The starting nanobody covered a short helix of its target, the proline- and glycine-rich loop after it, and the edges of nearby strands, a surface that mixes acidic side chains with hydrophobic patches. The target was Multiubiquitin from Bradyrhizobium erythrophlei, possibly a single domain of it. All structures and binding outcomes here came from prediction, and none was measured.

Target sequence: MEHLNHENDHGGERREFTIKIAVNGVADEWHHHRITYEEVVALAFPTGPTGGDVRYSVSWTKPDGQEGSLRPGHSIDVVKDMEFDVRNTDKS

Starting nanobody: QVQLVESGGGLVQAGGSLRLSCAASGSTSNIISMGWYRQAPGKQRELVAVITFVGRTKYADSVEGRSTISSDNAKNTVYLQLSSLKPEDTAVYYCNAYQFYSIDSGILVGYWGQGTQVTVSS

Structure prediction before any mutation:
């Protein structure tokens, strides 16, 4: 029995799922209900040669004033206008 | 360990185009970003373009509108298409990658290729 993969028409409705966020003060968009630590770091565009290991911390702030941290290997629900701060923690 | 090999550099006339390629090999899991930097004689190395594993891109102001970074994840390869080249684009172009050392550590390690020369003649 041959199994057909049907992505064949645009008769189906596609929802745009877009949540506005900011990362290090730069406006961005997210298209999922959750975001991981690794994804937030990727949005910060970690750049620049270091010659050694670099560690980042991620903190977040919601519009209602809630705040906290996001640890490696973990994720958090994304809400509109959520702000992320990604910082190099190799500095004392 | 990740090894990065650049290709596609060379001599091109002003107004011309080039496509640079960077192939990653070795232990390539958890690569968060790949990108291109360049260094002209007497200048510091500067970002040209970066693409992250979430598909987002960032360009230096000096090449925005005349460059496109893209990836072929099946080949662990990124490409930099440069167009409308100017003599000021003459530099050694370096591929860079950042990789999480492990998924739960938050430690990023950077890797660099050996570079490919781009020369834009007037």
């Amino acid at each position: 029995m041959e199994h057909l993969n049907h992505e064949n028409d645009h008769g189906g409705e596609r929802r745009e799922f877009t949540i506005k966020i900011a990362v290090n003060g730069v406006a961005d968009e997210w298209h999922h209900h959750r975001i991981t630590y690794e994804e937030v770091v990727a949005l910060a565009f970690p750049t620049g040669p270091t010659g050694g290991d670099v560690r980042y911390s991620v903190s977040w702030t919601k519009p209602d004033g809630q705040e906290g941290s996001l640890r490696p290997g973990h994720s958090i629900d994304v809400v509109k206008d959520m702000e992320f701060d990604v910082r190099n923690t190799d500095k004392s | 360990q990740v090894q990065l090999v650049e290709s596609g550099g060379g001599l091109v006339q002003a107004g011309g185009s080039l496509r640079l390629s960077c192939a990653a090999s070795g232990s390539t899991s958890n690569i968060i970003s790949m990108g291109w930097y360049r260094q002209a004689p007497g200048k510091q190395r500067e970002l040209v373009a970066v693409i992250t594993f979430v598909g987002r891109t960032k360009y230096a102001d000096s090449v925005e509108g005349r460059s496109t970074i893209s990836s072929d994840n099946a080949k662990n390869t990124v490409y930099l298409q440069l167009s409308s080249l100017k003599p000021e684009d003459t530099a050694v172009y370096y591929c860079n990658a950042y990789q999480f050392y492990s998924i739960d550590s938050g430690i990023l390690v950077g890797y660099w290729g050996q570079g490919t020369q781009v020369t834009v003649s007037s």

Numbering runs sequentially along each chain, without an antibody scheme. At the start, the binder's CDR1 and CDR2 lay against the target helix (Tyr37 to Leu43) and Phe45, while CDR3 reached from the helix to target Asp53 through Tyr56. Each candidate was made from the best design so far, called the reference, and compared with it.

The Thr57→Ile/Phe100→Trp/Gly106→Val variant was predicted to reduce affinity sharply. Binder Phe100 had rested against target Tyr37, Glu38 and Val41, Thr57 had grazed Phe45, and Gly106 had lain close to the target around Tyr56. The candidate could not be placed reliably on the target. Added bulk may have crowded the interface, but no single mutation could be blamed.

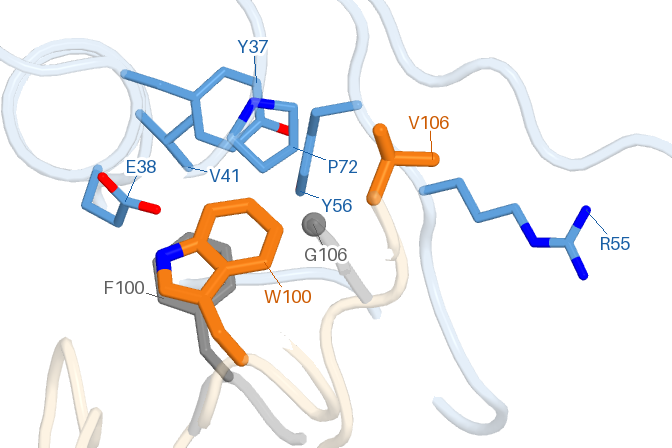
Binder Gly106→Val and Phe100→Trp near target Tyr37, Val41 and Tyr56, with old side chains gray, new ones orange and target residues blue. Dashes in these pictures mark polar contacts in a single prediction; the discussion ignores those that don't recur across predictions.

Ser29→Lys/Ser33→Trp performed better than the reference in the prediction and replaced it. Neither CDR1 serine had held a steady contact, nor did Lys29. Trp33, however, lay against target Val41, Thr47, Gly48 and Tyr56 and hydrogen-bonded to the Phe45 backbone. The pose shifted, moving binder Val50 and Thr52 from Phe45 to Thr47 and Pro46, respectively. An indole offers both a broad nonpolar face and a hydrogen-bond donor, which plausibly suited this site, though the pair did not isolate its effect.

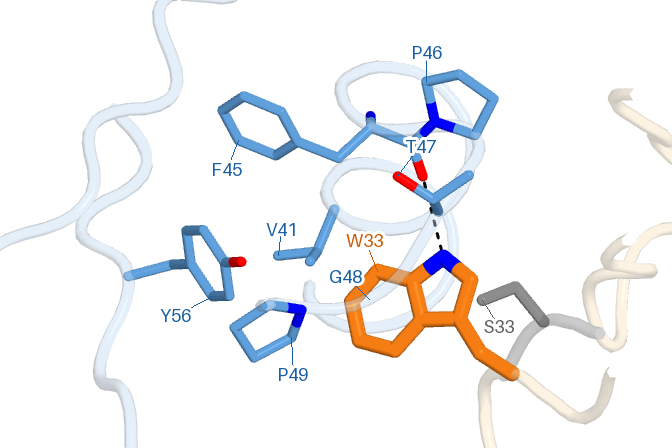
Binder Ser33→Trp among target Val41, Phe45, Thr47, Gly48 and Tyr56.

Adding Thr52→Trp/Val54→Ile/Ser105→Phe was expected to make binding much weaker. Binder Trp52 kept the threonine's contact with target Pro46 and added a backbone hydrogen bond there. Ile54 traded Glu39 for Leu43, and Phe105 only brushed Pro72, as the serine had. Binder Trp33 lost target Tyr56, so the extra bulk may have disturbed its seating, but the cause stayed unresolved.

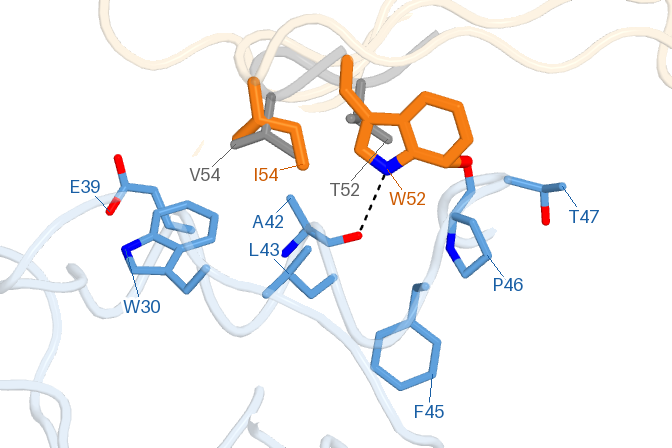
Binder Val54→Ile and Thr52→Trp beside target Glu39, Ala42, Leu43 and Pro46.

The computed verdict on Ile107→Phe was improved binding, and it was carried forward. In CDR3, the isoleucine had touched target Asp53, whereas the phenylalanine lay against Val54 and Arg55. An aromatic ring can sit well along an arginine side chain, which may have helped. Contacts also changed elsewhere: binder Arg56 gained a hydrogen bond to the target Glu29 backbone, and Trp33 exchanged Thr47 and Tyr56 for Pro49.

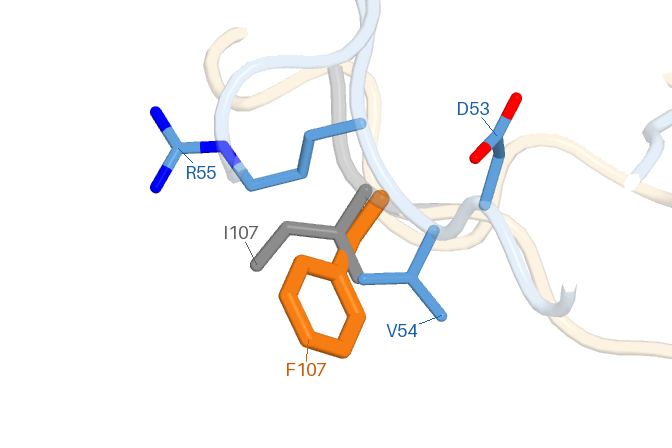
Binder Ile107→Phe next to target Asp53, Val54 and Arg55.

For predicted binding, Tyr98→Asp was a large step backward. The binder tyrosine had covered target Pro49, while the aspartate met Gly51 and hydrogen-bonded to the Gly52 backbone. Binder Trp33 also lost its bond to target Phe45. A small charged group was probably a poor substitute for a ring against proline.

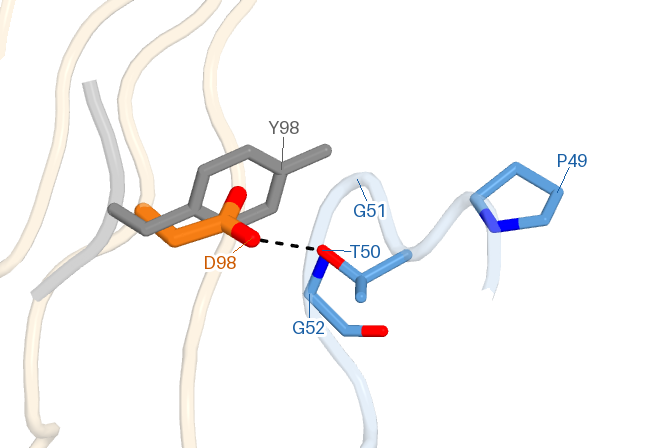
Binder Tyr98→Asp by the target loop from Pro49 to Gly52.

Thr52→Asn was modelled as an affinity-reducing change. Binder Thr52 had touched target Ala42 and Pro46; the asparagine hydrogen-bonded to the Ala42 backbone but left Pro46. Binder Arg56 also lost its bond to target Glu29. The compact, branched threonine seemed to fit this spot better than a longer, more polar amide.

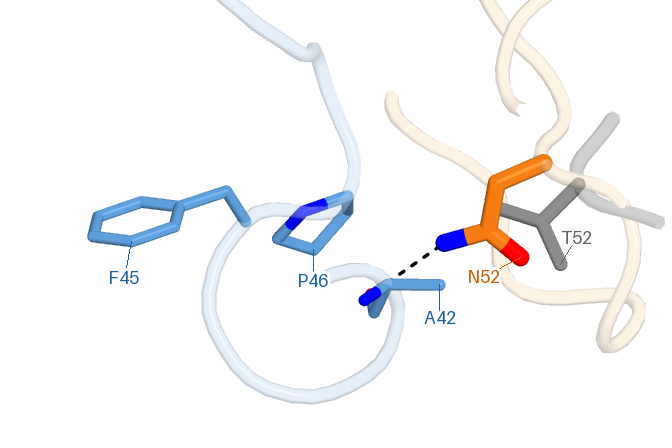
Binder Thr52→Asn near target Ala42, Phe45 and Pro46.

Phe53→Tyr/Tyr98→Phe was predicted to perform far worse than the reference. Binder Tyr53 kept the contacts with target Glu38, Glu39 and Ala42 and added a hydrogen bond to the Glu39 backbone. Phe98 stayed on Pro49 and also reached Gly48. Although binder Arg56 again lost its bond to target Glu29, the contacts did not explain so large a drop.

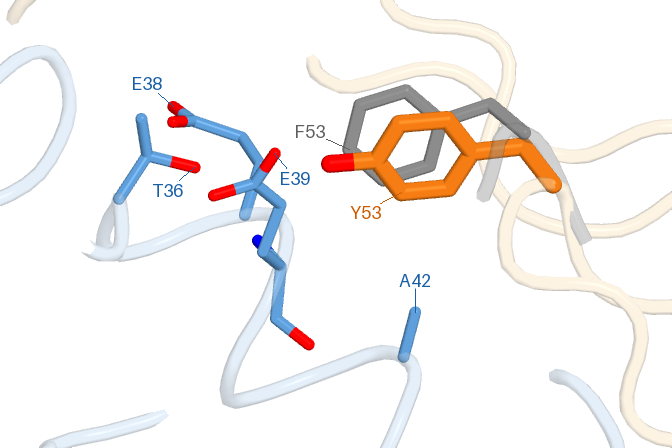
Binder Phe53→Tyr against target Glu38, Glu39 and Ala42.

With Ser105→Gly, binding was expected to become much weaker. Serine and glycine alike made only glancing contact with target Arg55 and Pro72. The backbones of binder Asp104 and Gly106 gained hydrogen bonds to Arg55, but Phe100 lost target Val41 and picked up Pro72. A second consecutive glycine may have loosened CDR3 and drawn that ring away from the helix.

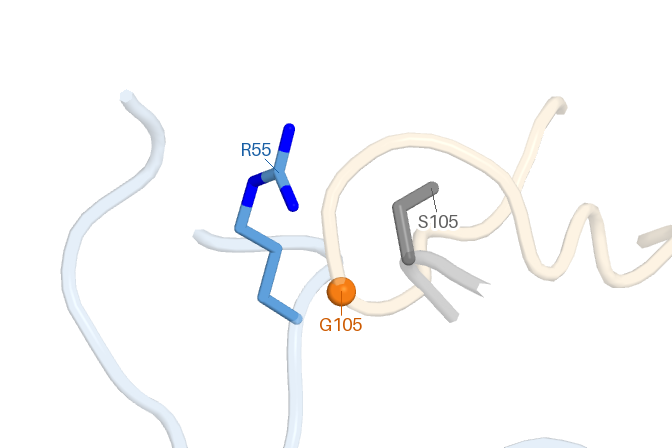
Binder Ser105→Gly near target Arg55.

The predicted verdict on Phe53→Ile/Val54→Ile/Ser102→Gly was improved binding, making it the new reference. Binder Ile53 kept target Glu38 and Glu39 but gave up Ala42. Ile54 reached Trp30 and Leu43 as well as Glu39, the valine's partner, and binder Trp33 regained target Tyr56. Position 102 had no steady contact before or after. Better filling of the hydrophobic patch beside the helix was a plausible reason, though the mutations were not separated.

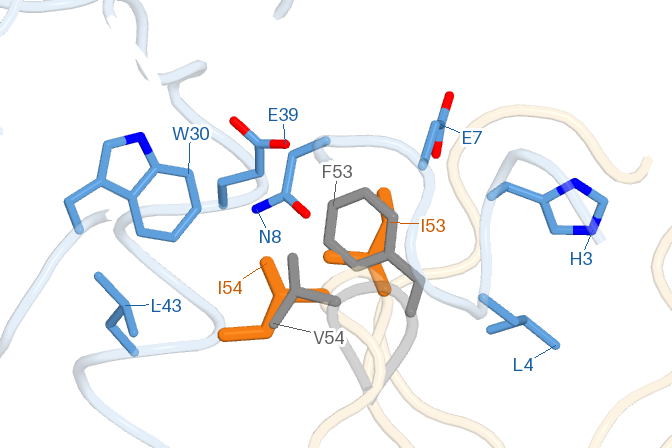
Binder Phe53→Ile and Val54→Ile near target Trp30, Glu39 and Leu43.

Trp33→Asn was a major setback for computed binding. The binder tryptophan had spanned target Val41, Phe45, Gly48, Pro49 and Tyr56 while bonding to the Phe45 backbone. Asparagine offered only a hydrogen bond to the Pro46 backbone. New bonds from CDR3 did not compensate, suggesting that the buried ring surface mattered.

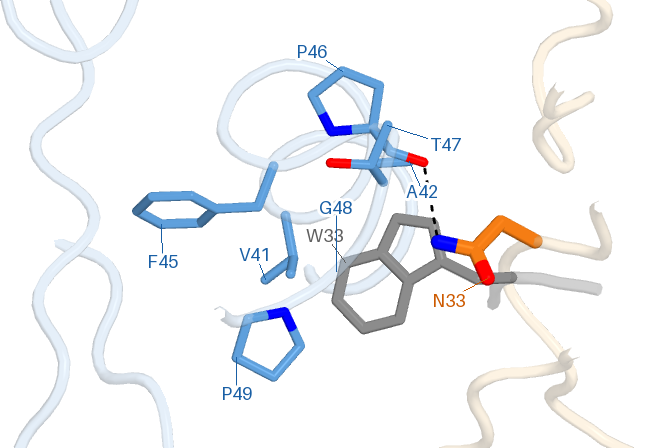
Binder Trp33→Asn amid target Val41, Phe45, Pro46 and Pro49.

The Trp33→Ser/Ile54→Val/Phe107→Ile variant, which restored three starting residues, was predicted to lower affinity greatly. Binder Val54 still reached target Trp30, Glu39 and Leu43, and Ile107 still met Arg55. Ser33 merely skimmed Pro46, so the vacated tryptophan site was the likeliest cause.

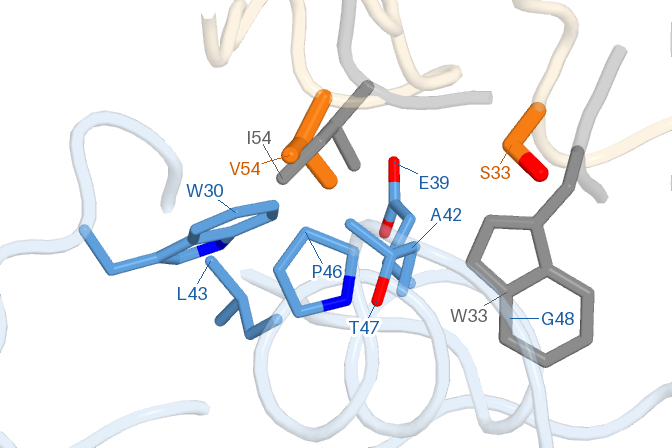
Binder Ile54→Val and Trp33→Ser near target Trp30, Leu43 and Pro46.

Asp104→Glu performed on par with the reference in the prediction and was not kept. The binder aspartate had hardly reached target Pro72 and His74, while the longer glutamate hydrogen-bonded to His74. At the rim of the interface, such a bond probably gains little over one to water.

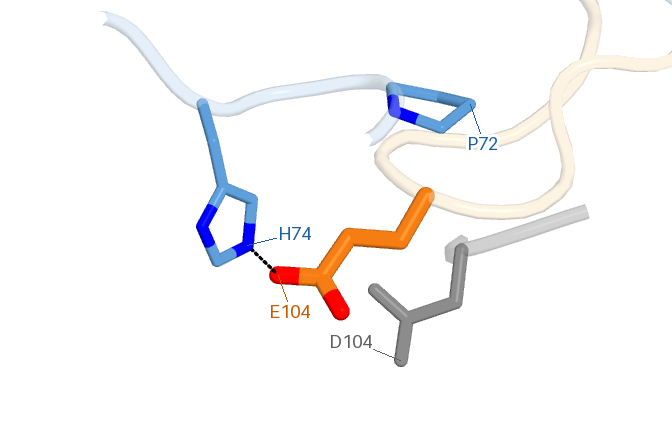
Binder Asp104→Glu beside target Pro72 and His74.

Introducing Trp33→His was expected to weaken binding greatly. The binder histidine touched target Pro46 and Thr47 but reproduced none of the tryptophan's contacts, including the bond to Phe45. Binder Lys58 also lost its hold on that loop. A smaller, more polar ring apparently could not fill the site.

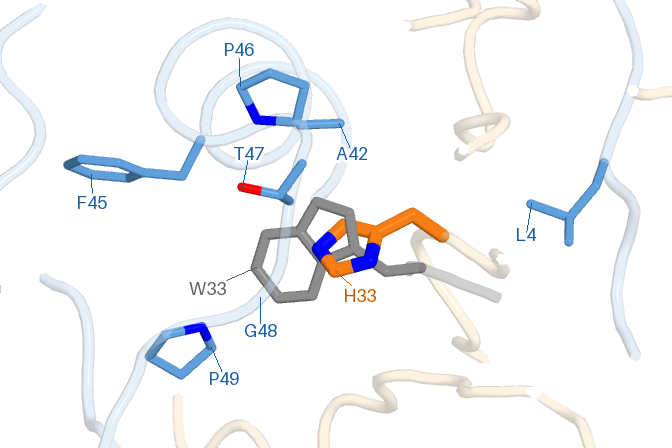
Binder Trp33→His near target Phe45, Pro46, Thr47 and Pro49.

The computed verdict on Ile32→Phe/Val50→Ile was essentially unchanged binding, so the reference stood. Binder Phe32 kept target Glu38 and exchanged Ala42 for Glu39, while Ile50 met Thr47 as the valine had. The pose shifted, with binder Trp33 gaining target Ala42 and Thr47 but losing Tyr56. The larger side chains seemed to redistribute contacts without improving the fit.

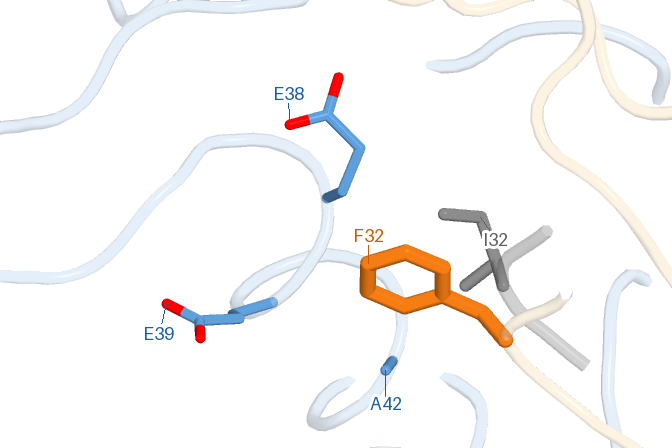
Binder Ile32→Phe against target Glu38, Glu39 and Ala42.

Phe107→Ile alone was neither a gain nor a loss for predicted binding, and phenylalanine stayed. Both binder side chains rested against target Arg55. The ring's earlier advantage thus did not recur in this background, and the contacts did not show why.

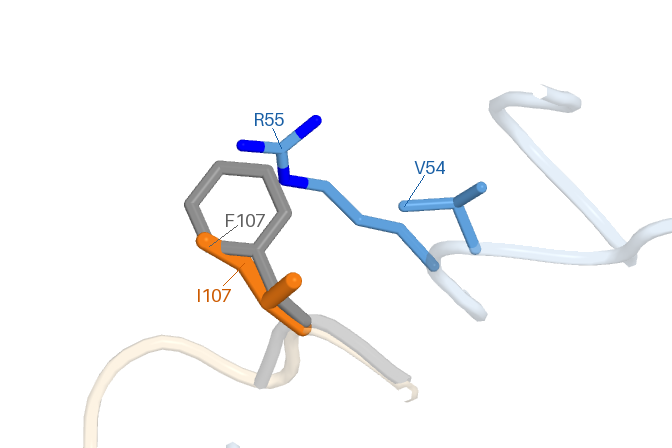
Binder Phe107→Ile beside target Val54 and Arg55.

Trp33→Leu/Met34→Val/Val50→His was modelled as strongly affinity-reducing. Of the tryptophan's partners, binder Leu33 retained only target Phe45. Val34 lost the methionine's contact with target Leu4, and His50 lost the valine's contact with Thr47. The result fitted a need for a large ring at position 33, though either accompanying mutation could have contributed.

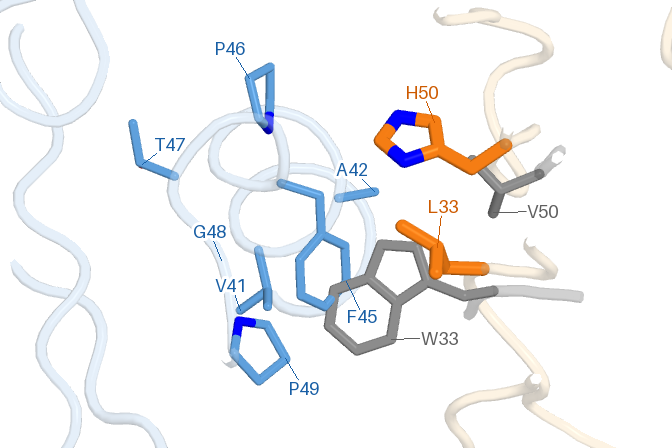
Binder Trp33→Leu and Val50→His near target Phe45, Thr47 and Pro49.

Phe100→Tyr was predicted to perform about as well as the reference and was not adopted. The binder phenylalanine had nestled among target Tyr37, Glu38, Val41 and Tyr56. Tyrosine hydrogen-bonded to Tyr37 and the Tyr56 backbone and touched Pro72, but left Glu38 and Val41. The polar gains may simply have offset the lost packing.

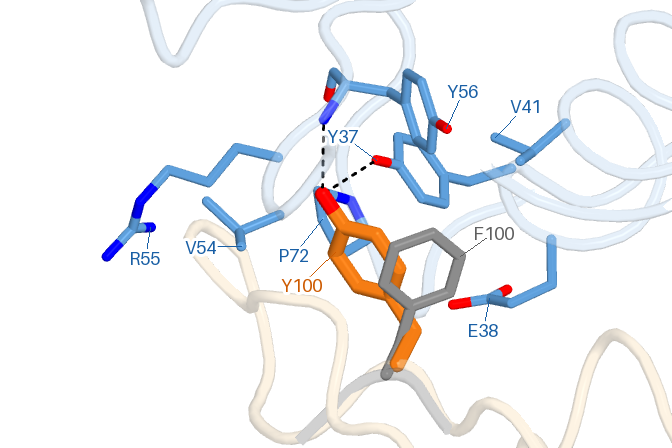
Binder Phe100→Tyr among target Tyr37, Val41, Tyr56 and Pro72.

The best design overall carried Ser29→Lys/Ser33→Trp/Phe53→Ile/Val54→Ile/Ser102→Gly/Ile107→Phe. It was predicted to bind far better than the starting nanobody, with a confidently modelled interface.

Final nanobody: QVQLVESGGGLVQAGGSLRLSCAASGSTKNIIWMGWYRQAPGKQRELVAVITIIGRTKYADSVEGRSTISSDNAKNTVYLQLSSLKPEDTAVYYCNAYQFYGIDSGFLVGYWGQGTQVTVSS

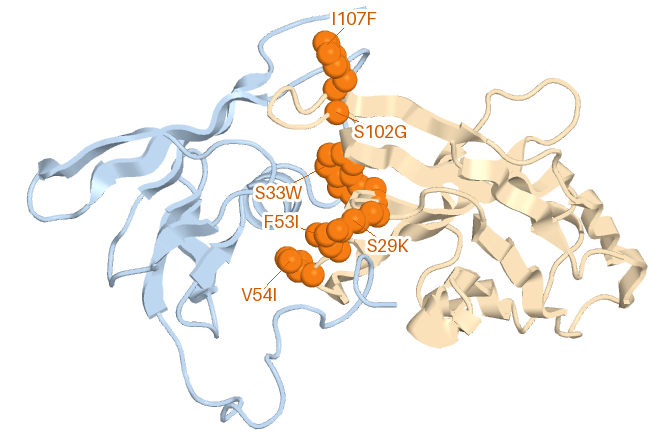
The final complex, with the target pale blue, the binder pale orange and side chains that differ from the start as orange spheres.

Above all, the predictions favored tryptophan at binder position 33, filling the space between target Val41, Phe45, Pro49 and Tyr56 and bonding to the Phe45 backbone. Around it they favored tyrosine at 98 over target Pro49, phenylalanine or tyrosine at 100 against Tyr37, and threonine at 52 beside Pro46. Branched hydrophobic residues suited binder 53 and 54, along the helix and toward target Trp30, while either phenylalanine or isoleucine ultimately served at 107 against Arg55. The salt bridge from binder Arg56 to target Asp28 and the backbone bond from binder Leu108 to target Val54 were present in both the starting and final designs, but neither binder residue was mutated.

The predictions disfavored smaller residues at binder 33, aspartate at 98, asparagine at 52 and glycine at 105, as well as the combinations that added bulk at several positions in both CDR2 and CDR3. New hydrogen bonds repeatedly failed to make up for lost packing, so the models favored keeping the target's hydrophobic patches covered over adding polar contacts.